Q: The target, a DUF86 domain-containing protein from Acidithiobacillaceae, is: MPESSELMSALDAVHGRIEVLARRQATGMALPELVAAAVEEAAAMLRIMLSAEHKSYTSDADLLALWKALVKGSPHWNTIRDNCRELIYYQNCLRAERGDALPTRPDRMVMHTLRHIHLYLRSYVEQHGGGQV

The starting antibody Fv is: VH: EVQLVQSGAEVKKPGASVKVSCKASGYTFTDYYAHWVRQAPGQGLEWIGGIYPETGAEFYRRKFQGRVTMTADTSTSTVYMELSSLRSEDTAVYYCARTADVGFYFAYWGQGTLVTVSS VL: DVQVTQSPSSLSASVGDRVTITCRSSESNLLKVEWDDLSWYLHKPGKAPQLLIYEASNRASGVPDRFSGSGSGTDFTLTISSLQPEDFATYYCQQIVGFISTFGQGTKVEIK

Predicted complex (target, then binder):
């Protein structure tokens, strides 16, 4: 189990990348690139938490596989499930050329979703020392 | 216990604006989405939009885009919905709602606010 | 936006009857992610709506087991196995996807 300070440091590094991504979004980053980057940062956060919980995952696991591994046996992680689901939904819409099924400002909602995941995970680590129940 | 308490009934003229409030208690206000739903006389429920108070992210049904503004005041744990350029068809009971602890469905509802638009 | 269509728009029933209400979503199964975010609500005049079913088939806390939800993809059903006096109300399905919520038109269940 990594120490709480190491876990916070890892989450803070992701936060730094989220801030860079937010600036790119504000200057007109293309939506498919934005969604792909958001999925990668969400996956990075889930991998941090999986390691803290001593849960394994394959090196090629996608966001959904990571979320399923994290929630297994630990239902409190369902709190971020809908945020992870929304990022995957955006990917599905783009791949299916169904932009009409997205909200009116999908770029803002992607960034909101990513920030929500980070805020929840950071708050959880502050309260529970990196994986306590 | 989770409670959502809305402001009182309003009577407005066409072309005016109305701002309905929804004061939350019994939970961490900034952690949950808040939504607004209305029901006009003889009609079904109609979702207007929502907001996430922590980030201020707002999202609306397309038909209301441009006429509705949702805001949150974290210091008073209150969400607001302002609807402008009122028409008679905006006469409705307006509900605020909060999402469940887990999931985006609406588990908690305010008591409703009647807004009447008449000349 | 996602569209949801309920049927019937109204029905008359007696206490003890089995009632079935359907909800059809315009959204394709190709956009579905793991579960259907389809909920059912009960609404009586002068009261706030009450959540009955979430994620197609899960009963909300305190909801009697005579209420059940089923279906997946585009077709969903709310069943009341034995109608009680307090069940005469209007029922709404709701689909949530992409942060957008869409309610069906409603089904009014009236006493026969």
């Amino acid at each position: 189990m990594p120490e709480s300070s190491e876990l916070m440091s890892a989450l803070d590094a992701v936060h730094g990348r989220i801030e860079v991504l937010a600036r790119r979004q504000a200057t007109g980053m293309a939506l498919p690139e934005l969604v792909a980057a958001a999925v990668e940062e969400a996956a990075a956060m889930l991998r941090i938490m999986l390691s803290a919980e001593h849960k394994s995952y394959t090196s090629d696991a996608d966001l959904l596989a990571l979320w399923k591994a994290l929630v297994k046996g630990s239902p409190h992680w369902n709190t971020i499930r809908d945020n992870c689901r929304e990022l995957i939904y955006y990917q599905n819409c783009l791949r299916a050329e169904r932009g009409d099924a997205l909200p009116t400002r999908p770029d803002r909602m992607v960034m909101h979703t990513l920030r929500h995941i980070h805020l929840y995970l950071r708050s959880y680590v502050e309260q529970h020392g990196g994986g306590q129940v | 216990e989770v409670q959502l308490v809305q402001s009182g009934a309003e009577v407005k003229k066409p072309g005016a604006s109305v701002k309905v409030s929804c004061k939350a208690s019994g939970y961490t206000f900034t952690d949950y989405y808040a939504h607004w739903v209305r029901q006009a006389p003889g009609q079904g429920l109609e979702w207007i939009g929502g907001i996430y108070p922590e980030t201020g992210a707002e999202f609306y049904r397309r038909k209301f885009q441009g006429r509705v503004t949702m805001t949150a005041d974290t210091s008073t744990s209150t969400v607001y919905m302002e609807l402008s350029s009122l028409r008679s068809e905006d006469t409705a009971v307006y509900y605020c709602a909060r999402t469940a602890d887990v999931g985006f469905y609406f588990a908690y509802w305010g008591q409703g606010t009647l807004v009447t638009v008449s000349s | 936006d996602v569209q949801v269509t309920q049927s019937p728009s109204s029905l008359s029933a007696s206490v003890g009857d089995r009632v079935t209400i359907t909800c059809r979503s315009s959204e394709s199964n190709l956009l579905k992610v793991e579960w259907d975010d389809l909920s059912w609500y009960l609404h009586k005049p002068g009261k706030a709506p009450q959540l009955l079913i979430y994620e197609a088939s899960n009963r909300a806390s305190g909801v009697p087991d005579r209420f059940s939800g089923s279906g997946s993809g585009t077709d969903f059903t709310l069943t009341i196995s034995s109608l009680q006096p307090e069940d005469f109300a209007t029922y709404y399905c709701q689909q949530i996807v992409g942060f957008i919520s869409t309610f069906g038109q409603g089904t009014k269940v009236e006493i026969k």

Where do they meet?

A: At a mostly helical site, where target Y89, M109 and H112 lie among charged residues such as R81, D82, R85 and E86. Binder residues are marked VH or VL, unmarked ones are the target's, and numbering is sequential along each chain. All structures and outcomes here are computed rather than measured, so real binding may differ.

Q: What do VL E27Q, VL L31Y and VL F99L do together?

A: The glutamate pairs with R98, the leucine lies against Y89, N92, C93 and R98, and the phenylalanine meets E86, M109 and H112. The mutant is a much poorer predicted binder. It cannot be placed reliably, so the cause is unclear.

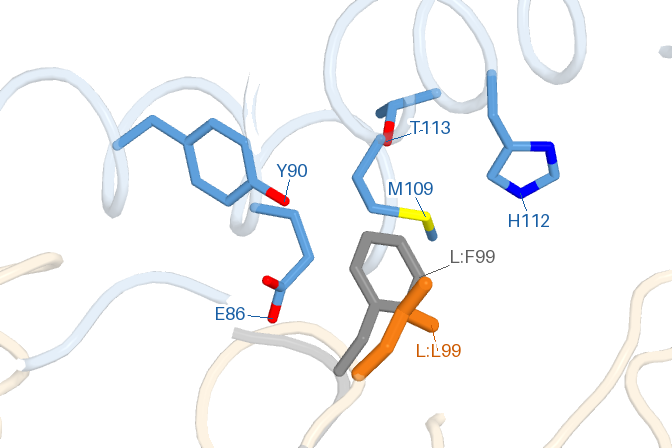
VL F99L overlaid on the earlier pose (old side chain gray, new orange), with target E86, Y90, M109, H112 and T113 in blue. In every panel, a dashed line is a polar contact in that particular model; the text follows the consensus of the predictions, so the two can differ.

Q: And VL V33Y?

A: The valine nestles against R85, I88 and Y89, its backbone hydrogen-bonding to R85. The predicted effect is strongly negative. No dependable pose emerges; perhaps the ring is too large here.

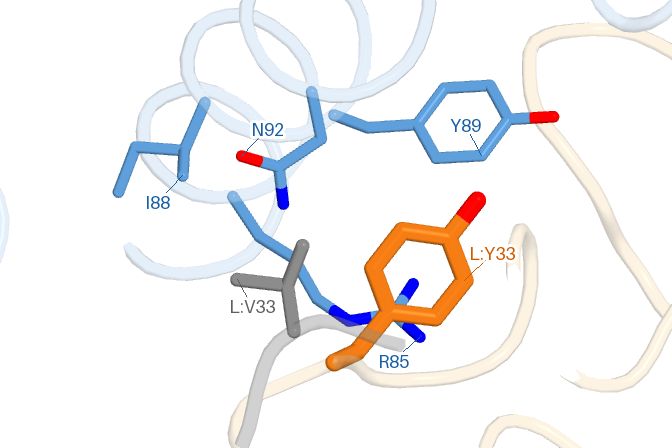
VL V33Y overlaid on the earlier pose, with R85, I88 and Y89.

Q: What about VH T55F?

A: The threonine hydrogen-bonds to H112. This mutant is expected to be a much stronger binder and becomes the incumbent. The pose shifts: phenylalanine rests on R108, M109 and H112, its backbone bonds to R105, and VH Y33 moves from H112 to E86 and M109. Covering nonpolar surface around M109 probably drives the gain.

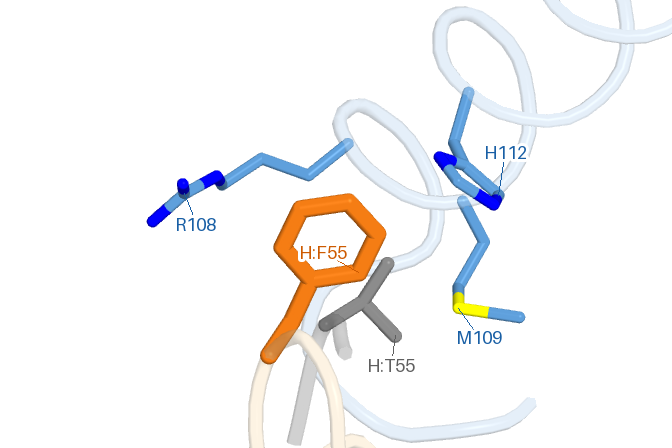
VH T55F in the new pose, with R108, M109 and H112.

Q: Suppose it also takes VH E58D, VH V102N and VL K32I?

A: The glutamate and lysine backbones bond to T104 and N92 respectively, while the valine grazes N78, R81 and D82. The set is computed to be unfavorable. Aspartate and asparagine add hydrogen bonds to T104 and T79, but the N92 bond goes and VL E55 nears the like-charged D82, which may outweigh them.

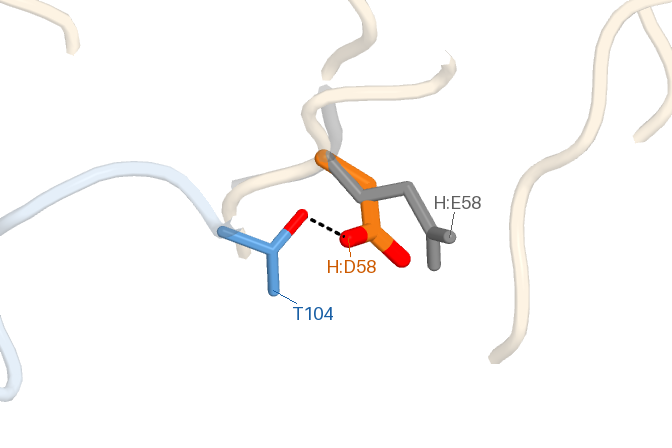
VH E58D beside T104.

Q: How does VL E34F fare?

A: The glutamate touches L64 and forms a salt bridge with K68. Predicted binding is about unchanged, so the incumbent stays. The ring meets L64, W67, R81 and R85, but VL W35 loses the first three, suggesting one aromatic merely displaces another.

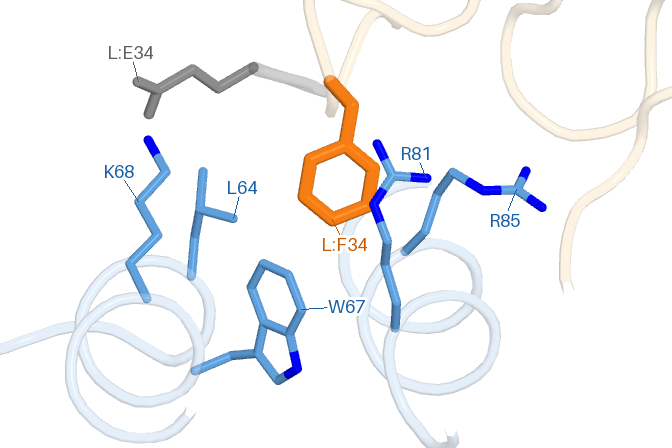
VL E34F with L64, W67, K68, R81 and R85.

Q: And VL K32G with VL G98V?

A: The lysine's backbone bonds to N92, and the glycine brushes Y89. The predicted effect is roughly neutral, and neither is kept. The N92 bond, needing no side chain, survives, while valine reaches E86 and Y89.

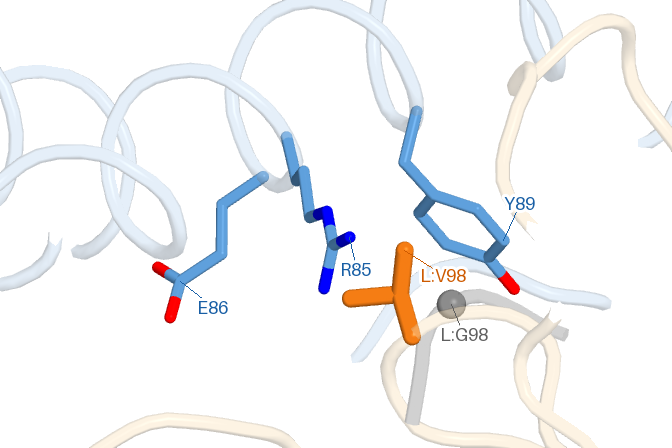
VL G98V with R85, E86 and Y89.

Q: What of VH Y33F plus VH Y52T?

A: Both tyrosines lean on M109, the first hydrogen-bonding to E86 and the second to H112. A much weaker binder is expected. The pose is uncertain, but removing both phenolic hydroxyls and one ring plausibly undoes those contacts.

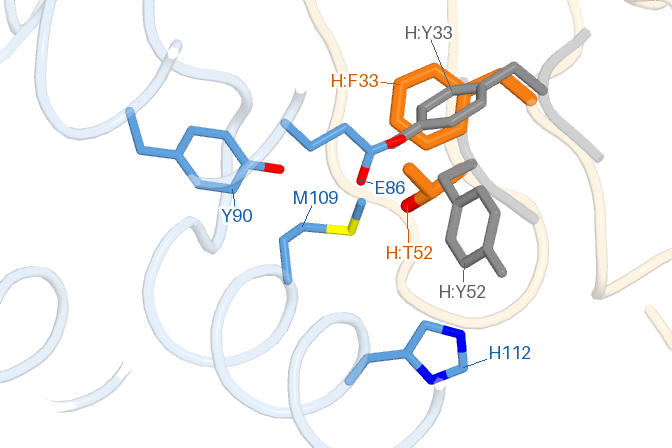
VH Y33F and VH Y52T overlaid on the earlier pose, with E86, M109 and H112.

Q: Then VH G56R with VH G103A?

A: The first glycine skims T104; the second bonds to D82 through its backbone. The pair is computed to be highly unfavorable. The D82 bond persists and arginine only grazes T104 and R105, so the contacts offer no explanation.

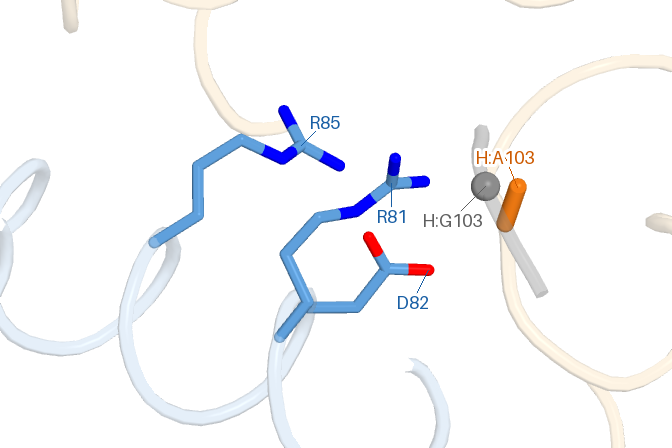
VH G103A with R81, D82 and R85.

Q: What happens with VH A57T and VL W35S?

A: The alanine touches M109, and the tryptophan spans L64, W67, R81 and R85. This is a far poorer predicted binder. Threonine meets P103 and M109, serine makes no lasting contact, and VH Y33 loses M109 while VH F55 loses R105. The branched threonine may crowd that patch, though its effect is not isolated.

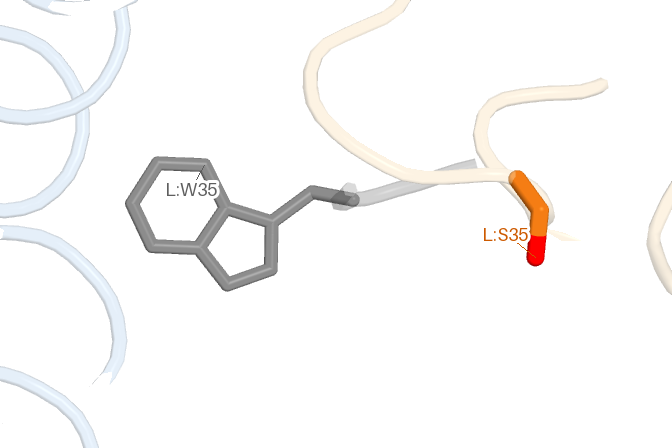
VL W35S in the new pose, with no target residue close enough to draw.

Q: How about VL V33S, VL E55D and VL F99W?

A: The valine contacts R85, I88 and Y89, the glutamate pairs with R81, and the phenylalanine meets Y89, Y90 and P103. The predicted effect is sharply negative. Aspartate and tryptophan preserve their predecessors' contacts, but serine disengages and VL L31 loses Y89, N92 and C93, suggesting that loop's hydrophobic grip loosens.

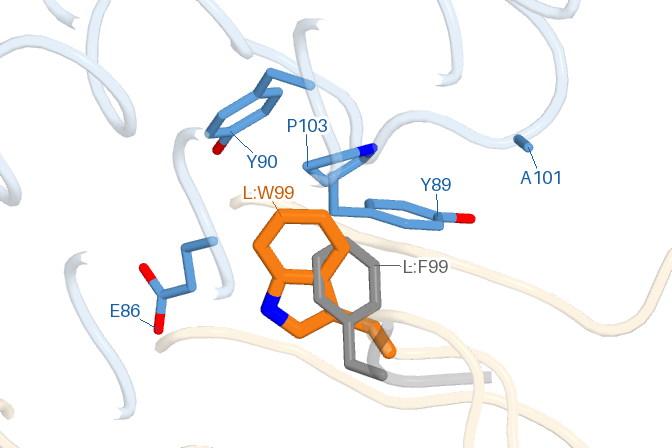
VL F99W with E86, Y89, Y90 and P103.

Q: And VH F55Q alongside VL L31I?

A: The phenylalanine covers R108, M109 and H112; the leucine, Y89, C93 and R98. The mutant is expected to be a far weaker binder. Isoleucine retains those neighbors, but glutamine moves to R115, and the shifted pose pulls VH Y33 and VH Y52 off M109, a likely cost.

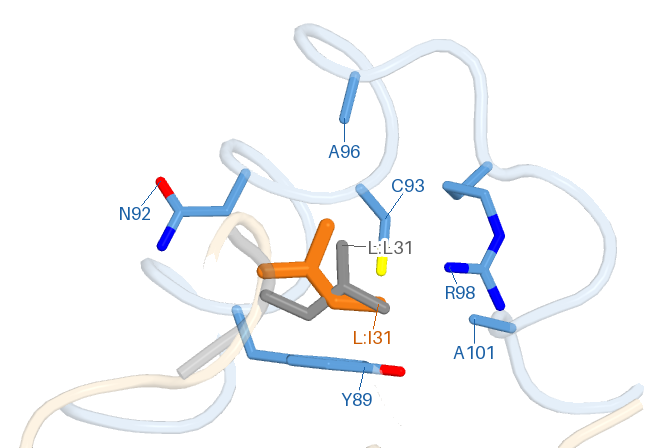
VL L31I with Y89, N92, C93 and R98.

Q: What does VH F55Q do alone?

A: It removes the same ring from R108, M109 and H112, and is computed to be very unfavorable. Glutamine hydrogen-bonds to H112, yet the pose shifts and both tyrosines again leave M109. A polar bond apparently cannot replace nonpolar packing here.

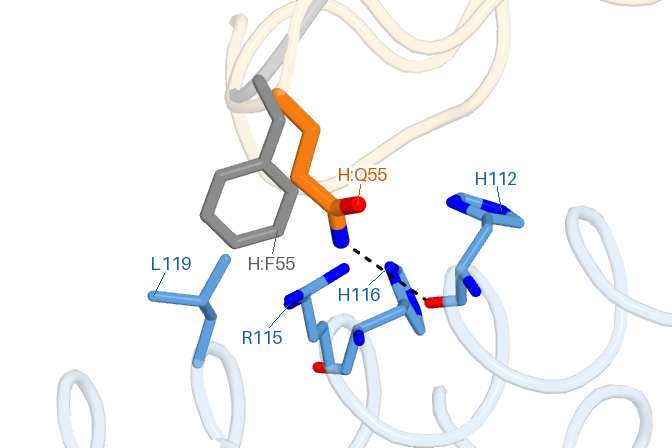
VH F55Q in the new pose, with H112, R115 and H116.

Q: What about VH F59Y and VL G98E?

A: The phenylalanine rests on P103, and the glycine lies just within reach of Y89. The result is a poorer predicted binder. Tyrosine keeps P103, glutamate meets R85 and Y89, and VL K32 loses its N92 bond. An added acid near D82 and E86 may be unwelcome.

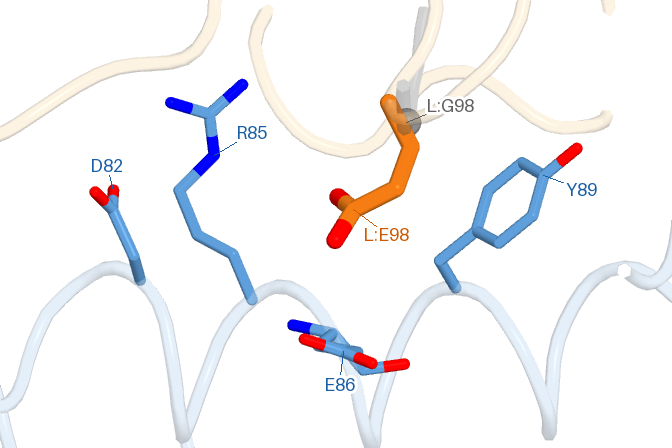
VL G98E with D82, R85, E86 and Y89.

Q: And VH Y33K, VL L31T and VL W35D?

A: The tyrosine engages E86 and M109; the leucine, Y89, N92, C93 and R98; the tryptophan, L64, W67, R81 and R85. Their replacement has a large negative predicted effect. Lysine forms a salt bridge with E86, but neither new VL residue holds the target, so lost packing may dominate.

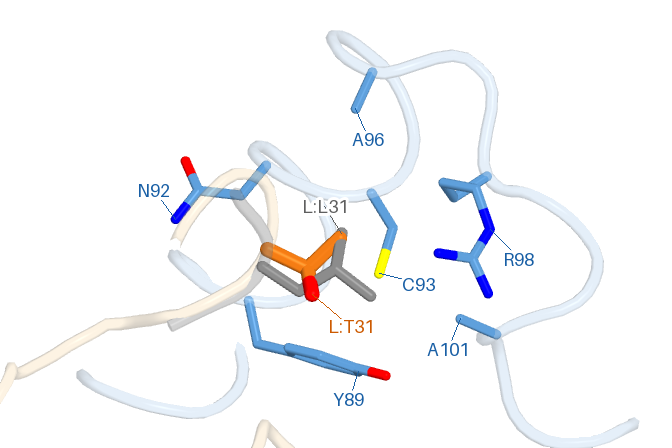
VL L31T with Y89, N92, C93 and R98.

Q: How does VH F55L do with VL W35D?

A: The outgoing rings cover the M109 patch and the W67 area, respectively. This mutant is a better predicted binder, and both substitutions enter the incumbent. Leucine keeps R108, M109, H112 and the backbone bond to R105, while aspartate has no stable partner. The tryptophan thus seems dispensable, and an aliphatic side chain sufficient at VH 55, though neither can be credited alone.

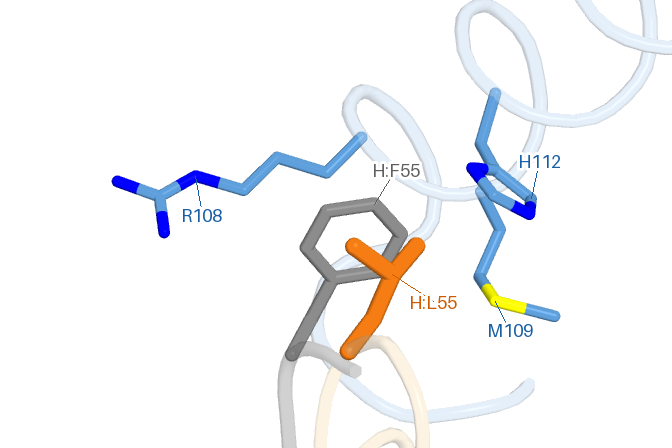
VH F55L with R108, M109 and H112.

Q: What of VH L55D with VL V97L?

A: The leucine sits on R108, M109 and H112, and the valine brushes Y89. A much weaker binder is expected. VL L97 settles against Y89, but aspartate retains only H112, and VH Y33 leaves E86 and M109. This resembles threonine and glutamine at VH 55, implicating polarity there.

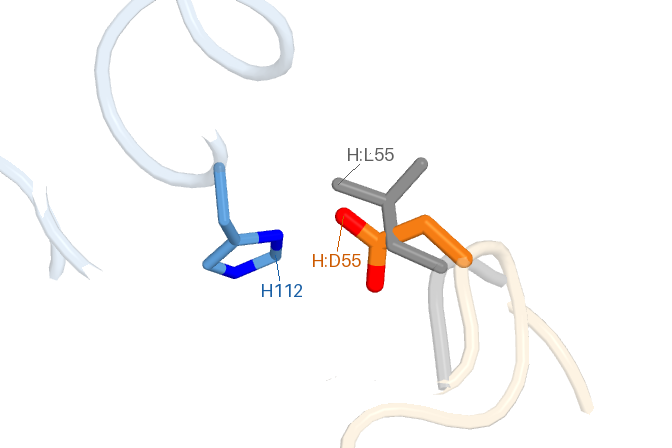
VH L55D in the new pose, with H112.

Q: And VL G98V, VL F99V and VL I100Q?

A: The glycine and isoleucine skim Y89, while the phenylalanine meets E86, Y89, Y90 and P103. The combination is computed to be favorable and is carried forward. Both new valines and VL V97 gather on Y89, VL V98 also touches E86, and glutamine reaches A101. Closer packing around Y89 may help, although VL G98V was part of a neutral pair earlier.

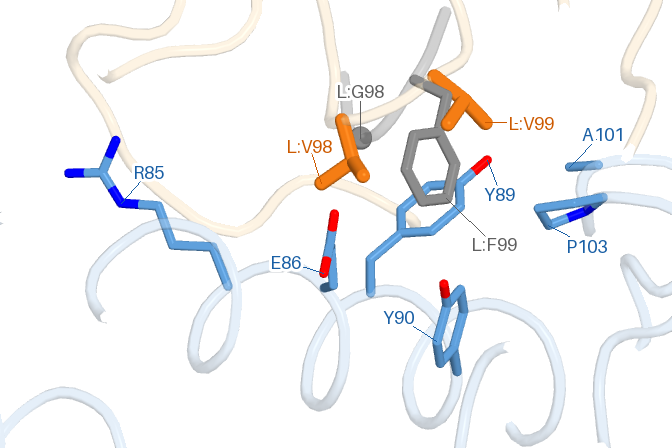
VL F99V and VL G98V with E86, Y89, Y90 and P103.

Q: Which design ranks highest overall?

A: That mutant, a far better predicted binder than the start. It carries VH T55L, VL W35D, VL G98V, VL F99V and VL I100Q: VH: EVQLVQSGAEVKKPGASVKVSCKASGYTFTDYYAHWVRQAPGQGLEWIGGIYPELGAEFYRRKFQGRVTMTADTSTSTVYMELSSLRSEDTAVYYCARTADVGFYFAYWGQGTLVTVSS VL: DVQVTQSPSSLSASVGDRVTITCRSSESNLLKVEDDDLSWYLHKPGKAPQLLIYEASNRASGVPDRFSGSGSGTDFTLTISSLQPEDFATYYCQQIVVVQSTFGQGTKVEIK

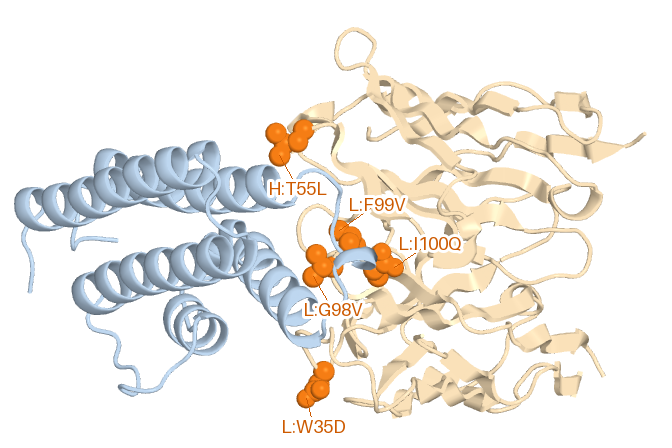
The final complex, target pale blue and binder pale orange, with side chains that differ from the start as orange spheres.

Q: What does this target want from a binder?

A: Most clearly, the predictions favor leucine or phenylalanine at VH 55 against R108, M109 and H112, with VH Y33 and VH Y52 touching M109 and hydrogen-bonding to E86 and H112. Around Y89 they favor modest aliphatic side chains: VL L31, VL V33 and valines at VL 97 to 99. In the best model, backbone bonds from VH E58 to T104 and VH G103 to D82 add support, and the acidic VL E34 and VL E55 face K68, R81 and R85.

They disfavor polar residues at VH 55 and a bulky ring at VL 33. With less certainty, since these substitutions come in groups, they also disfavor small polar residues at VL 31 or VL 33, an acid at VL 98, and replacing both VH tyrosines or both VH G56 and VH G103.